# Nanobody against the bacterial ferric uptake regulation protein, one mutation step at a time

Target, ferric uptake regulation protein: MDRLAIMLDKLKARQCRITPQRMAILKELASSTAHPTVETVYEKVKANFPTTSRATVYKTINLLKELNEILELGFADSGNRYDGNKPYPHPHLICTQCKKIIDPDLQSLTDMTRELTEETGFKIINHRLDFFGICPECQRAI

Starting nanobody: QVQLVESGGGLVQAGGSLRLSCAASGSDISDYWTGWYRQAPGKQRELVAAIDSDGDLIYADSVKGRFTLSRDNAKNTVYLQMNSLKPEDTAVYYCNVDSDEDYWGQGTQVTVSS

Predicted starting complex, target first:
Amino acid sequence: MDRLAIMLDKLKARQCRITPQRMAILKELASSTAHPTVETVYEKVKANFPTTSRATVYKTINLLKELNEILELGFADSGNRYDGNKPYPHPHLICTQCKKIIDPDLQSLTDMTRELTEETGFKIINHRLDFFGICPECQRAI
Amino acid sequence: QVQLVESGGGLVQAGGSLRLSCAASGSDISDYWTGWYRQAPGKQRELVAAIDSDGDLIYADSVKGRFTLSRDNAKNTVYLQMNSLKPEDTAVYYCNVDSDEDYWGQGTQVTVSS
Repeated sequence: MDRLAIMLDKLKARQCRITPQRMAILKELASSTAHPTVETVYEKVKANFPTTSRATVYKTINLLKELNEILELGFADSGNRYDGNKPYPHPHLICTQCKKIIDPDLQSLTDMTRELTEETGFKIINHRLDFFGICPECQRAI
Repeated sequence: QVQLVESGGGLVQAGGSLRLSCAASGSDISDYWTGWYRQAPGKQRELVAAIDSDGDLIYADSVKGRFTLSRDNAKNTVYLQMNSLKPEDTAVYYCNVDSDEDYWGQGTQVTVSS
């Protein structure tokens, strides 16, 4: 699935202008698996597009949030992180030392969702599932 | 170029209020991203509140309903009214203007005691 193409199609359908800076922001958000902050996206894009403003980055992220094409991840001790690569609910594994976030392949999530539906009758429309630990890299540094 | 002077920080008890001011000179802030960031010891600098060139307000989730950003274009000044302060709001607060270049104030300390 081409994430950038989907983002562009939806933004153009909303009659949003796609400037070179916005294109660069979209490319970074669509391709990154590092769950960047706004500041990380801003710094990376500004390196090649010096006229990039924080306002453009925040406005682009807000448009993608309205379109359900980006996932916003809030954590108590840091700013929001963003996932335009997988803009749907999915599990996250967070290292408490280096703050790396990875997307685990948790096959049992479907079973948990089905069990909850069968026991409660709820139609499940969303979830938040985060695991906090110490990554192998940080374990070796200890 | 652009100079930013923050004021209004200090020590306050939990539940109290402070009002931060950031007076700008050298550029008209009404056309640019202007706002407040904060950095607690050992943490990354994070957005608190900002107003963009269109006048749209952005707040961090942790401060919504408690903090209010306002702008006085005649004084070229942005204000952050901080109510219902909590110890976790303790940080250095920085004013930021993102125009042709990225400008930051020197910071003002806010300390909230329990």

The target is a bacterial repressor that responds to iron. All structures and outcomes here are computed, and no binding has been measured in the lab. Numbering runs sequentially along each chain, so nanobody positions don't follow an antibody scheme.

The site combines helix residues, including Tyr42, Lys46, Arg54, Ala55, Tyr58 and Lys59, with loop residues such as Pro50, Thr51 and Ser53. It is rich in positive charge, with some aromatic and small surfaces. In the starting model, the binder's Asp98 and Asp102 (both CDR3) form salt bridges with the target's Arg54, and Asp98 also hydrogen-bonds to that residue's backbone. Asp54 in CDR2 pairs with the target's Lys59. Trp33 in CDR1 packs against Arg54, Ala55 and Tyr58, while Leu47 and Ile58 pack against Tyr58.

Each step below is compared with the incumbent, the best design so far.

## 1. L57M

Leu57 sits in CDR2 and has no steady contact with the target. The mutation swaps one hydrophobic side chain for a more flexible one.

The variant ranks better than the starting design and becomes the incumbent. Met57 itself only grazes the target's Lys59, but the whole pose shifts. The binder's Trp33 now packs on Ser53 and Lys59 instead of Arg54 and Tyr58, Tyr37 gains packing on Arg54, and Lys43 leaves Asp77. The gain may come from this resettling more than from Met57's own slight contact.

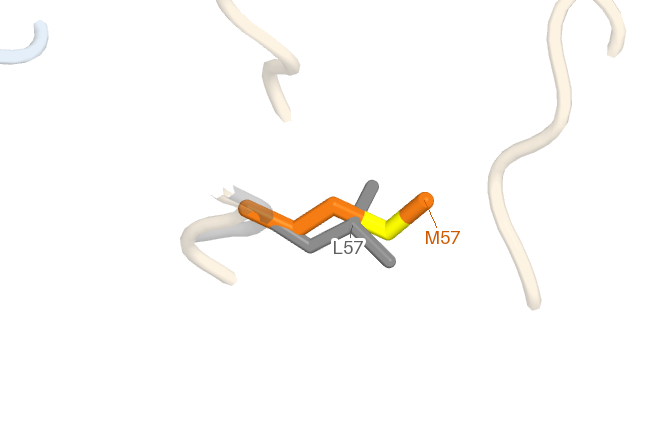
L57M, with the old side chain in gray and the new one in orange, the old binder laid onto the new pose; target residues would be blue, but none is close enough to be drawn. Here and below, any dashes link polar atoms that lie close in one sampled model; the text follows the consensus of the predictions, so the two can differ.

## 2. D28I/S53G/D102E

Asp28 (CDR1) and Ser53 (CDR2) of the binder touch nothing steadily. Asp102, in CDR3, holds a salt bridge with the target's Arg54.

This triple mutant is predicted to stabilize the complex, and it replaces the incumbent. Glu102 keeps the salt bridge, while Ile28 and Gly53 still make no steady contact. Asp98 loses its links to the target's Tyr42 and Lys46, so the contact list doesn't explain the gain. With three changes made together, none can be credited alone.

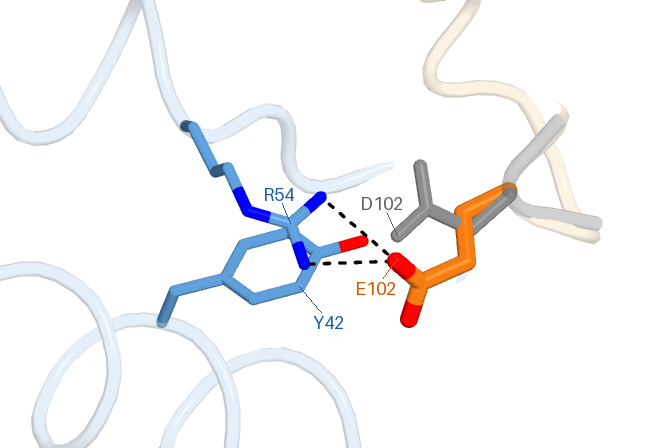
D102E, shown with the target's Tyr42 and Arg54.

## 3. D98V/D100Y

Both positions are in CDR3. Asp98 packs on the target's Tyr42 and Ser53, and it both hydrogen-bonds to the backbone of Arg54 and forms a salt bridge with that residue. Asp100 makes light contact with Lys46, Pro50 and Thr51.

The double mutant scores far below the incumbent, which stays. The model offers no reliable placement for it, so new contacts can't be read. A likely reason is that valine has no charge to offer Arg54, though the tyrosine may contribute too.

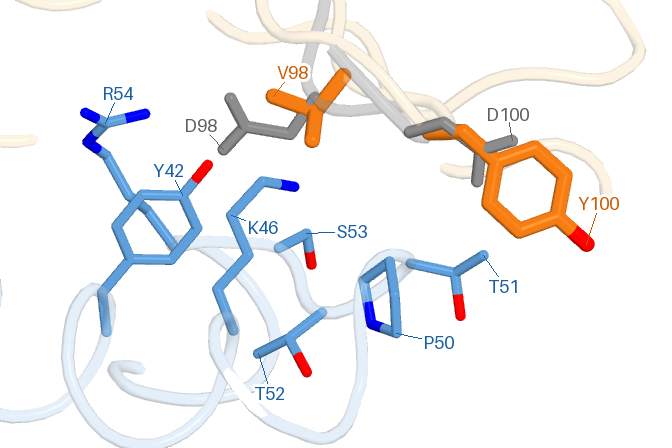
D98V and D100Y laid onto the earlier design's pose, with the target's Tyr42, Lys46, Pro50, Thr51, Thr52, Ser53 and Arg54.

## 4. D98L

Here Asp98 changes alone, putting its packing on the target's Tyr42 and Ser53 and its polar links to Arg54 at stake. Leucine is larger than valine but just as uncharged.

The mutation is predicted to destabilize the complex severely, and the incumbent is kept. Again there is no trustworthy pose to inspect. Since nothing else changed, the loss belongs to this position, probably because a greasy side chain can't replace the acid's charge beside Arg54.

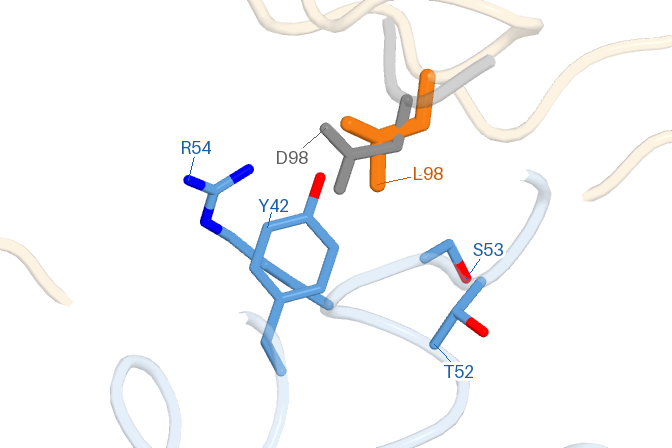
D98L laid onto the earlier design's pose, with the target's Tyr42, Thr52, Ser53 and Arg54.

## 5. D56R/E102M

In the incumbent, the binder's Asp56 (CDR2) forms a salt bridge with the target's Lys59, and Glu102 forms one with Arg54. This step reverses the first charge and removes the second.

The variant is expected to be a much weaker binder, so the incumbent stands. Its pose is too uncertain for contacts to be assigned. Arginine near Lys59 would probably repel it, and methionine can't pair with Arg54, but the two effects can't be separated here.

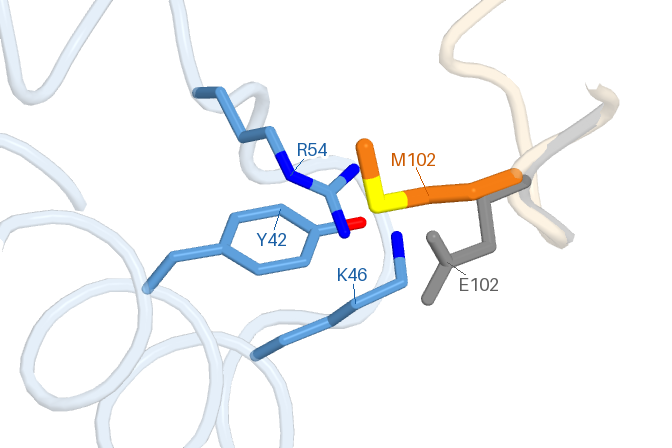
E102M laid onto the earlier design's pose, with the target's Tyr42, Lys46 and Arg54.

## 6. W33F/E102W

The binder's Trp33 packs on the target's Ser53, Ala55 and Lys59, and Glu102 pairs with Arg54. Phenylalanine keeps an aromatic ring but is smaller, while tryptophan at 102 exchanges charge for bulk.

This pair ranks far worse, leaving the incumbent in place. The modeled complex isn't dependable enough to show what replaces the old contacts. Losing the acid opposite Arg54 is a plausible cause, and the smaller ring at 33 may add to it.

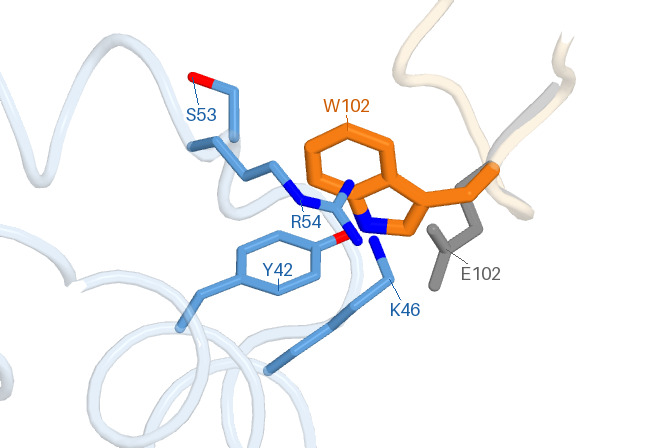
E102W laid onto the earlier design's pose, with the target's Tyr42, Lys46, Ser53 and Arg54.

## 7. D98E/E102D

Both CDR3 acids that pair with the target's Arg54 are altered in length but not in charge: Asp98 gets longer and Glu102 shorter.

The swap scores below the incumbent, which carries on. Both salt bridges to Arg54 survive, as does residue 98's hydrogen bond to the Arg54 backbone, and Glu98 adds one to Tyr42. What disappears is the hydrogen bond from the backbone of the binder's Ser99 to Lys46. Charge alone therefore seems insufficient; side-chain length may matter as well.

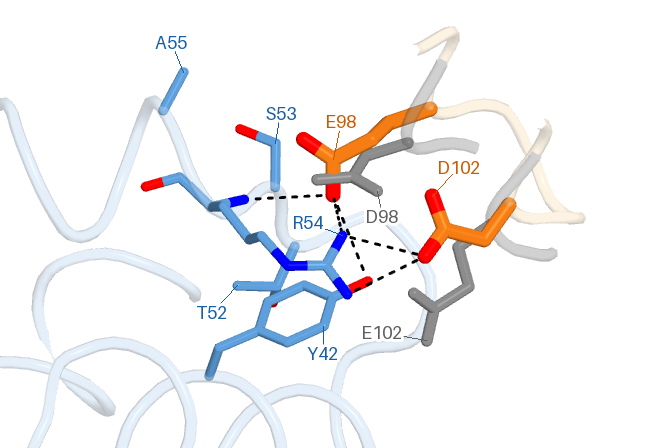
D98E and E102D, with the target's Tyr42, Thr52, Ser53, Arg54 and Ala55.

## 8. S99R/D100N

Ser99 hydrogen-bonds to the target's Lys46 through its backbone. Its neighbor Asp100 lightly touches Lys46, Pro50 and Thr51.

The double mutant is expected to reduce affinity sharply, and the incumbent remains. No confident arrangement emerges from the model. The changes add a positive charge and remove a negative one close to Lys46, which probably makes this part of the site less favorable, though the share of each is unknown.

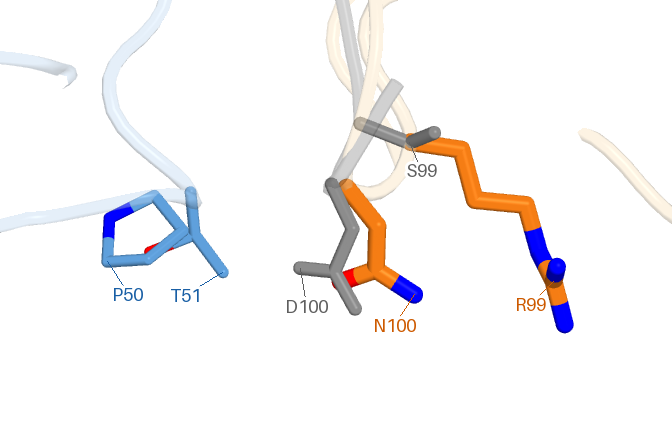
S99R and D100N laid onto the earlier design's pose, with the target's Pro50 and Thr51.

## 9. I29F/E102D

Ile29, in CDR1, makes no steady contact with the target. Glu102 holds its salt bridge with Arg54 and is shortened to aspartate.

The variant ranks worse, so the incumbent is unchanged. Phe29 still reaches nothing, and Asp102 retains the salt bridge. The binder's Asp98 even gains a hydrogen bond to Tyr42 and a salt bridge with Lys46. These contacts don't explain the drop, and either mutation could be responsible.

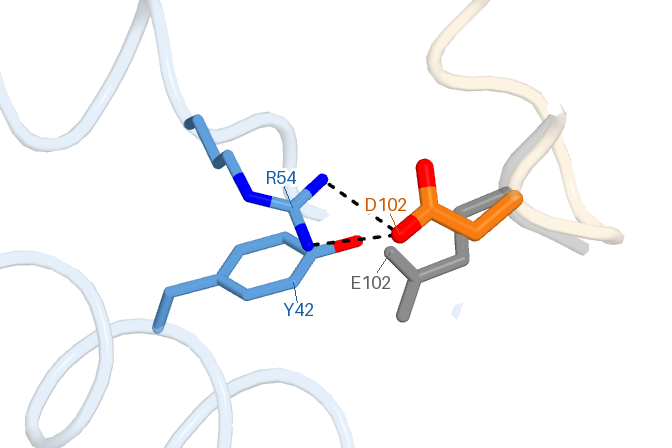
E102D, with the target's Tyr42 and Arg54.

## 10. M57L/D98E/E102D

This step repeats the pair from step 7 and also returns Met57, which grazes the target's Lys59, to leucine. Asp98 and Glu102 start from their usual pairing with Arg54.

The triple mutant is predicted to destabilize the complex strongly, and the incumbent holds. Both acids still pair with Arg54, but Leu57 has no steady contact and the binder's Trp104 no longer packs on Arg54. The result falls further than the pair without M57L did, which hints that Met57 helps in this setting.

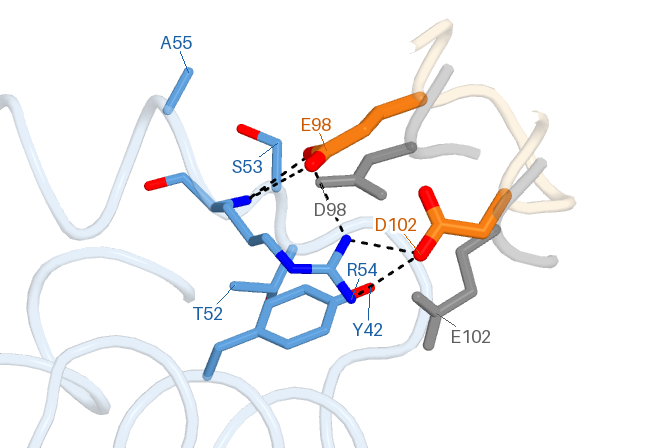
D98E and E102D, with the target's Tyr42, Thr52, Ser53, Arg54 and Ala55.

## 11. D56Y/I58L/S99D

Asp56 forms a salt bridge with the target's Lys59, Ile58 packs on Tyr58 and Lys59, and the backbone of Ser99 hydrogen-bonds to Lys46.

The combination scores far below the incumbent, which is retained. Tyr56 packs on Lys59 without the salt bridge, although the binder's Asp52 picks one up. Leu58 packs on Ala55 and Lys59, and Asp99 touches nothing steadily. Asp98 also loses its hydrogen bond to the Arg54 backbone. Lost polar contacts probably matter, but no single mutation can be blamed.

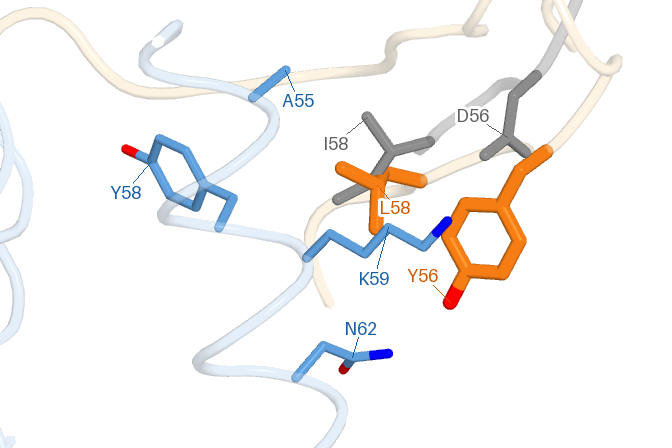
I58L and D56Y, with the target's Ala55, Tyr58, Lys59 and Asn62.

## 12. D98S/D100Y

Asp98 again gives up its charge, this time to small, polar serine. Its links to the target's Arg54 and its packing on Tyr42 and Ser53 are at stake, along with Asp100's light contacts with Lys46, Pro50 and Thr51.

It is expected to be a far weaker binder, and the incumbent stays. The pose is unreliable once more. Serine is polar but uncharged, so it can't restore the salt bridge to Arg54; Tyr100 may also contribute.

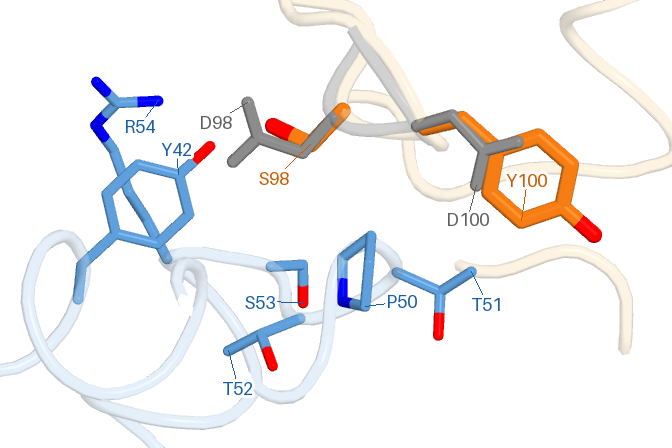
D98S and D100Y laid onto the earlier design's pose, with the target's Tyr42, Pro50, Thr51, Thr52, Ser53 and Arg54.

## 13. S30A/D100E/E102D

Ser30 (CDR1) has no steady contact. Asp100 brushes the target's Lys46, Pro50 and Thr51, and Glu102 pairs with Arg54.

The variant ranks about level with the incumbent, which is kept. Ala30 remains out of contact, Glu100 now packs on Pro50 and Thr51, and Asp102 preserves the salt bridge. The binder's Asp98 also gains links to Tyr42 and Lys46. The longer acid at 100 may offset a cost from the shorter one at 102, but that remains a guess.

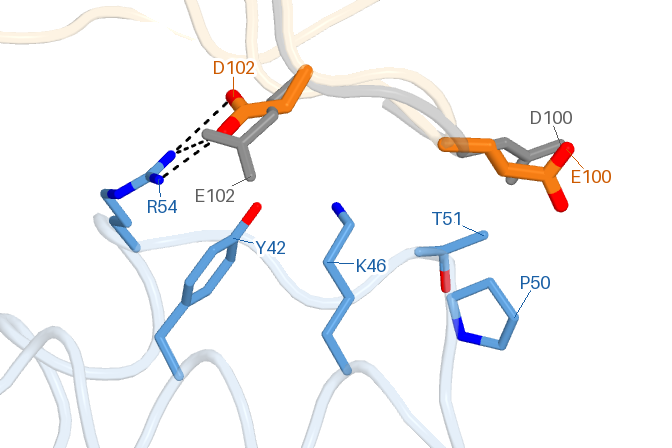
D100E and E102D, with the target's Tyr42, Lys46, Pro50, Thr51 and Arg54.

## 14. S99P

Ser99 changes alone here. Its contribution is the backbone hydrogen bond to the target's Lys46.

The mutation is predicted to destabilize the complex by a wide margin, so the incumbent survives. The model can't settle on a pose. Proline is rigid and probably disturbs the local backbone that makes this contact.

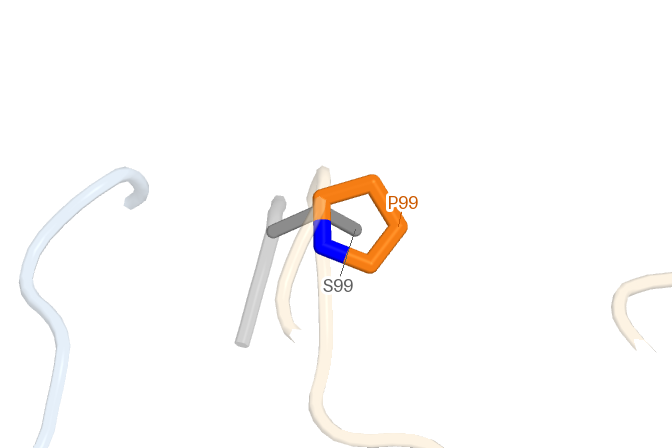
S99P laid onto the earlier design's pose, with no target residue close enough to be drawn.

## 15. I29L/D100E/E102D

Ile29 is out of steady contact, Asp100 lightly touches the target's Lys46, Pro50 and Thr51, and Glu102 pairs with Arg54.

There is essentially no predicted change, and the incumbent stays. Leu29 still makes no contact, Glu100 packs on Pro50, and Asp102 keeps its salt bridge. Asp98 again gains links to Tyr42 and Lys46. As in step 13, gains and costs may simply balance.

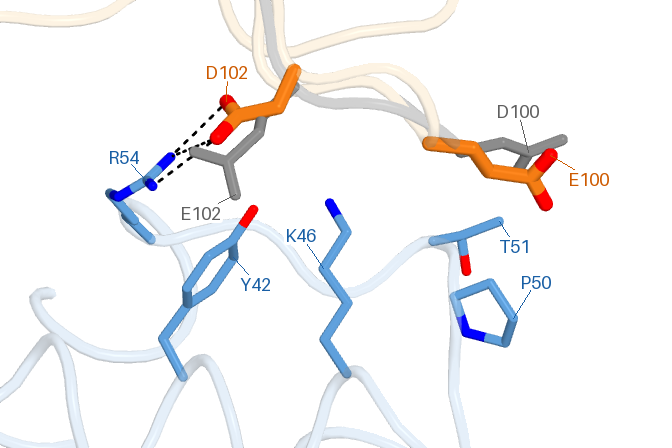
D100E and E102D, with the target's Tyr42, Lys46, Pro50, Thr51 and Arg54.

## 16. D31R/D100E

Asp31, in CDR1, has no steady contact with the target, while Asp100 only brushes Lys46, Pro50 and Thr51. Glu102 is left as it is.

The double mutant is expected to enhance affinity and becomes the incumbent. Arg31 still touches nothing steadily, whereas Glu100 packs on Thr51. The longer side chain at 100 may help through that packing, but a contribution from Arg31 can't be excluded.

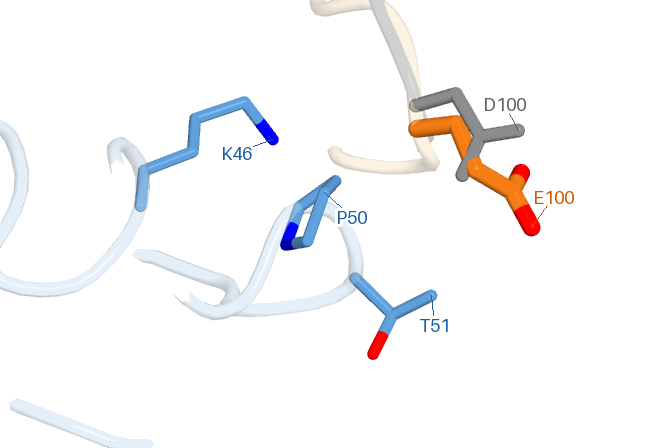
D100E, with the target's Lys46, Pro50 and Thr51.

## 17. I58L

Ile58 packs on the target's Tyr58 and Lys59. Leucine is equally hydrophobic but differently branched.

This one ranks worse, and the incumbent is retained. Leu58 keeps both contacts and adds Ala55, while the binder's Asp98 stops packing on Tyr42. More contacts at 58 don't mean a better score here; the altered shape may fit less well.

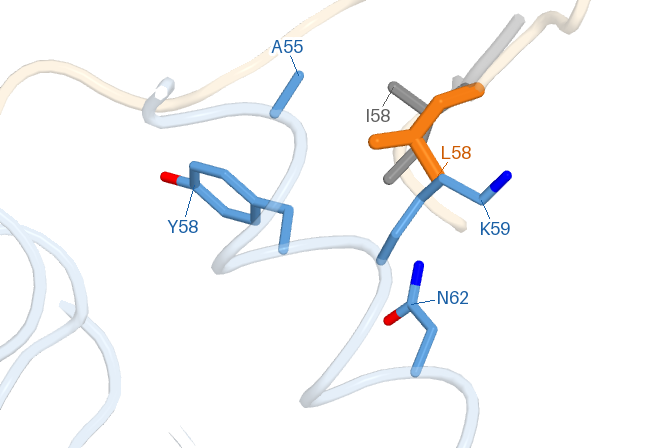
I58L, with the target's Ala55, Tyr58, Lys59 and Asn62.

## 18. E102R

Glu102 holds the salt bridge with the target's Arg54, and this mutation reverses its charge.

The variant scores far below the incumbent, which remains. No dependable pose is available. The likely cause is simple: arginine facing arginine repels where the acid attracted.

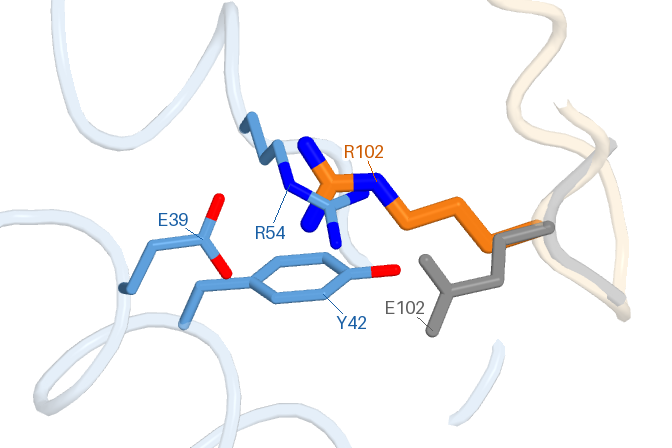
E102R laid onto the earlier design's pose, with the target's Glu39, Tyr42 and Arg54.

## The best design

The overall best is the step 16 design, which carries L57M, D28I, S53G, D102E, D31R and D100E. It ranks far better than the starting nanobody, though confidence in its modeled interface is only moderate.

Final nanobody: QVQLVESGGGLVQAGGSLRLSCAASGSIISRYWTGWYRQAPGKQRELVAAIDGDGDMIYADSVKGRFTLSRDNAKNTVYLQMNSLKPEDTAVYYCNVDSEEEYWGQGTQVTVSS

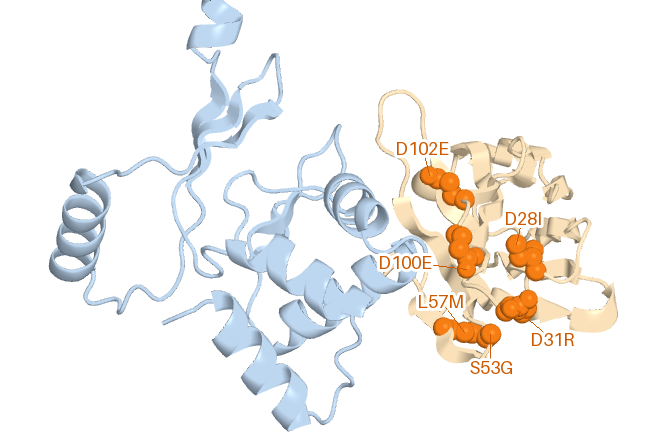
The whole final complex, with the target in pale blue, the binder in pale orange and the side chains that differ from the start as orange spheres.

## What this target wants from a binder

The predictions favor acids in CDR3 facing the target's Arg54. Position 98 is the clearest case: aspartate outranks every replacement tried, and leucine fails on its own. Glutamate there was tested only alongside E102D, so its own cost is uncertain. Position 102 also needs a negative charge. Arginine alone is heavily penalized, and glutamate looks somewhat preferable to aspartate, though that comparison always involved other mutations.

Keep Ser99, whose backbone contacts Lys46, and avoid proline there. At 100, glutamate looks promising beside Pro50 and Thr51, but it was never tested alone.

In CDR2, an acid at 56 suits Lys59, although its replacements were tested only in combinations. Isoleucine at 58 is favored over leucine against Tyr58 and Lys59, and methionine at 57 over leucine. Trp33 offers broad aromatic packing on Ser53, Ala55 and Lys59; its one replacement came with a damaging partner, so retaining it is the cautious choice.

Above all, avoid placing positive or purely hydrophobic side chains where the binder's acids meet Arg54. Treat the gains at non-contacting positions 28, 31 and 53 as unexplained, since each arrived with other changes.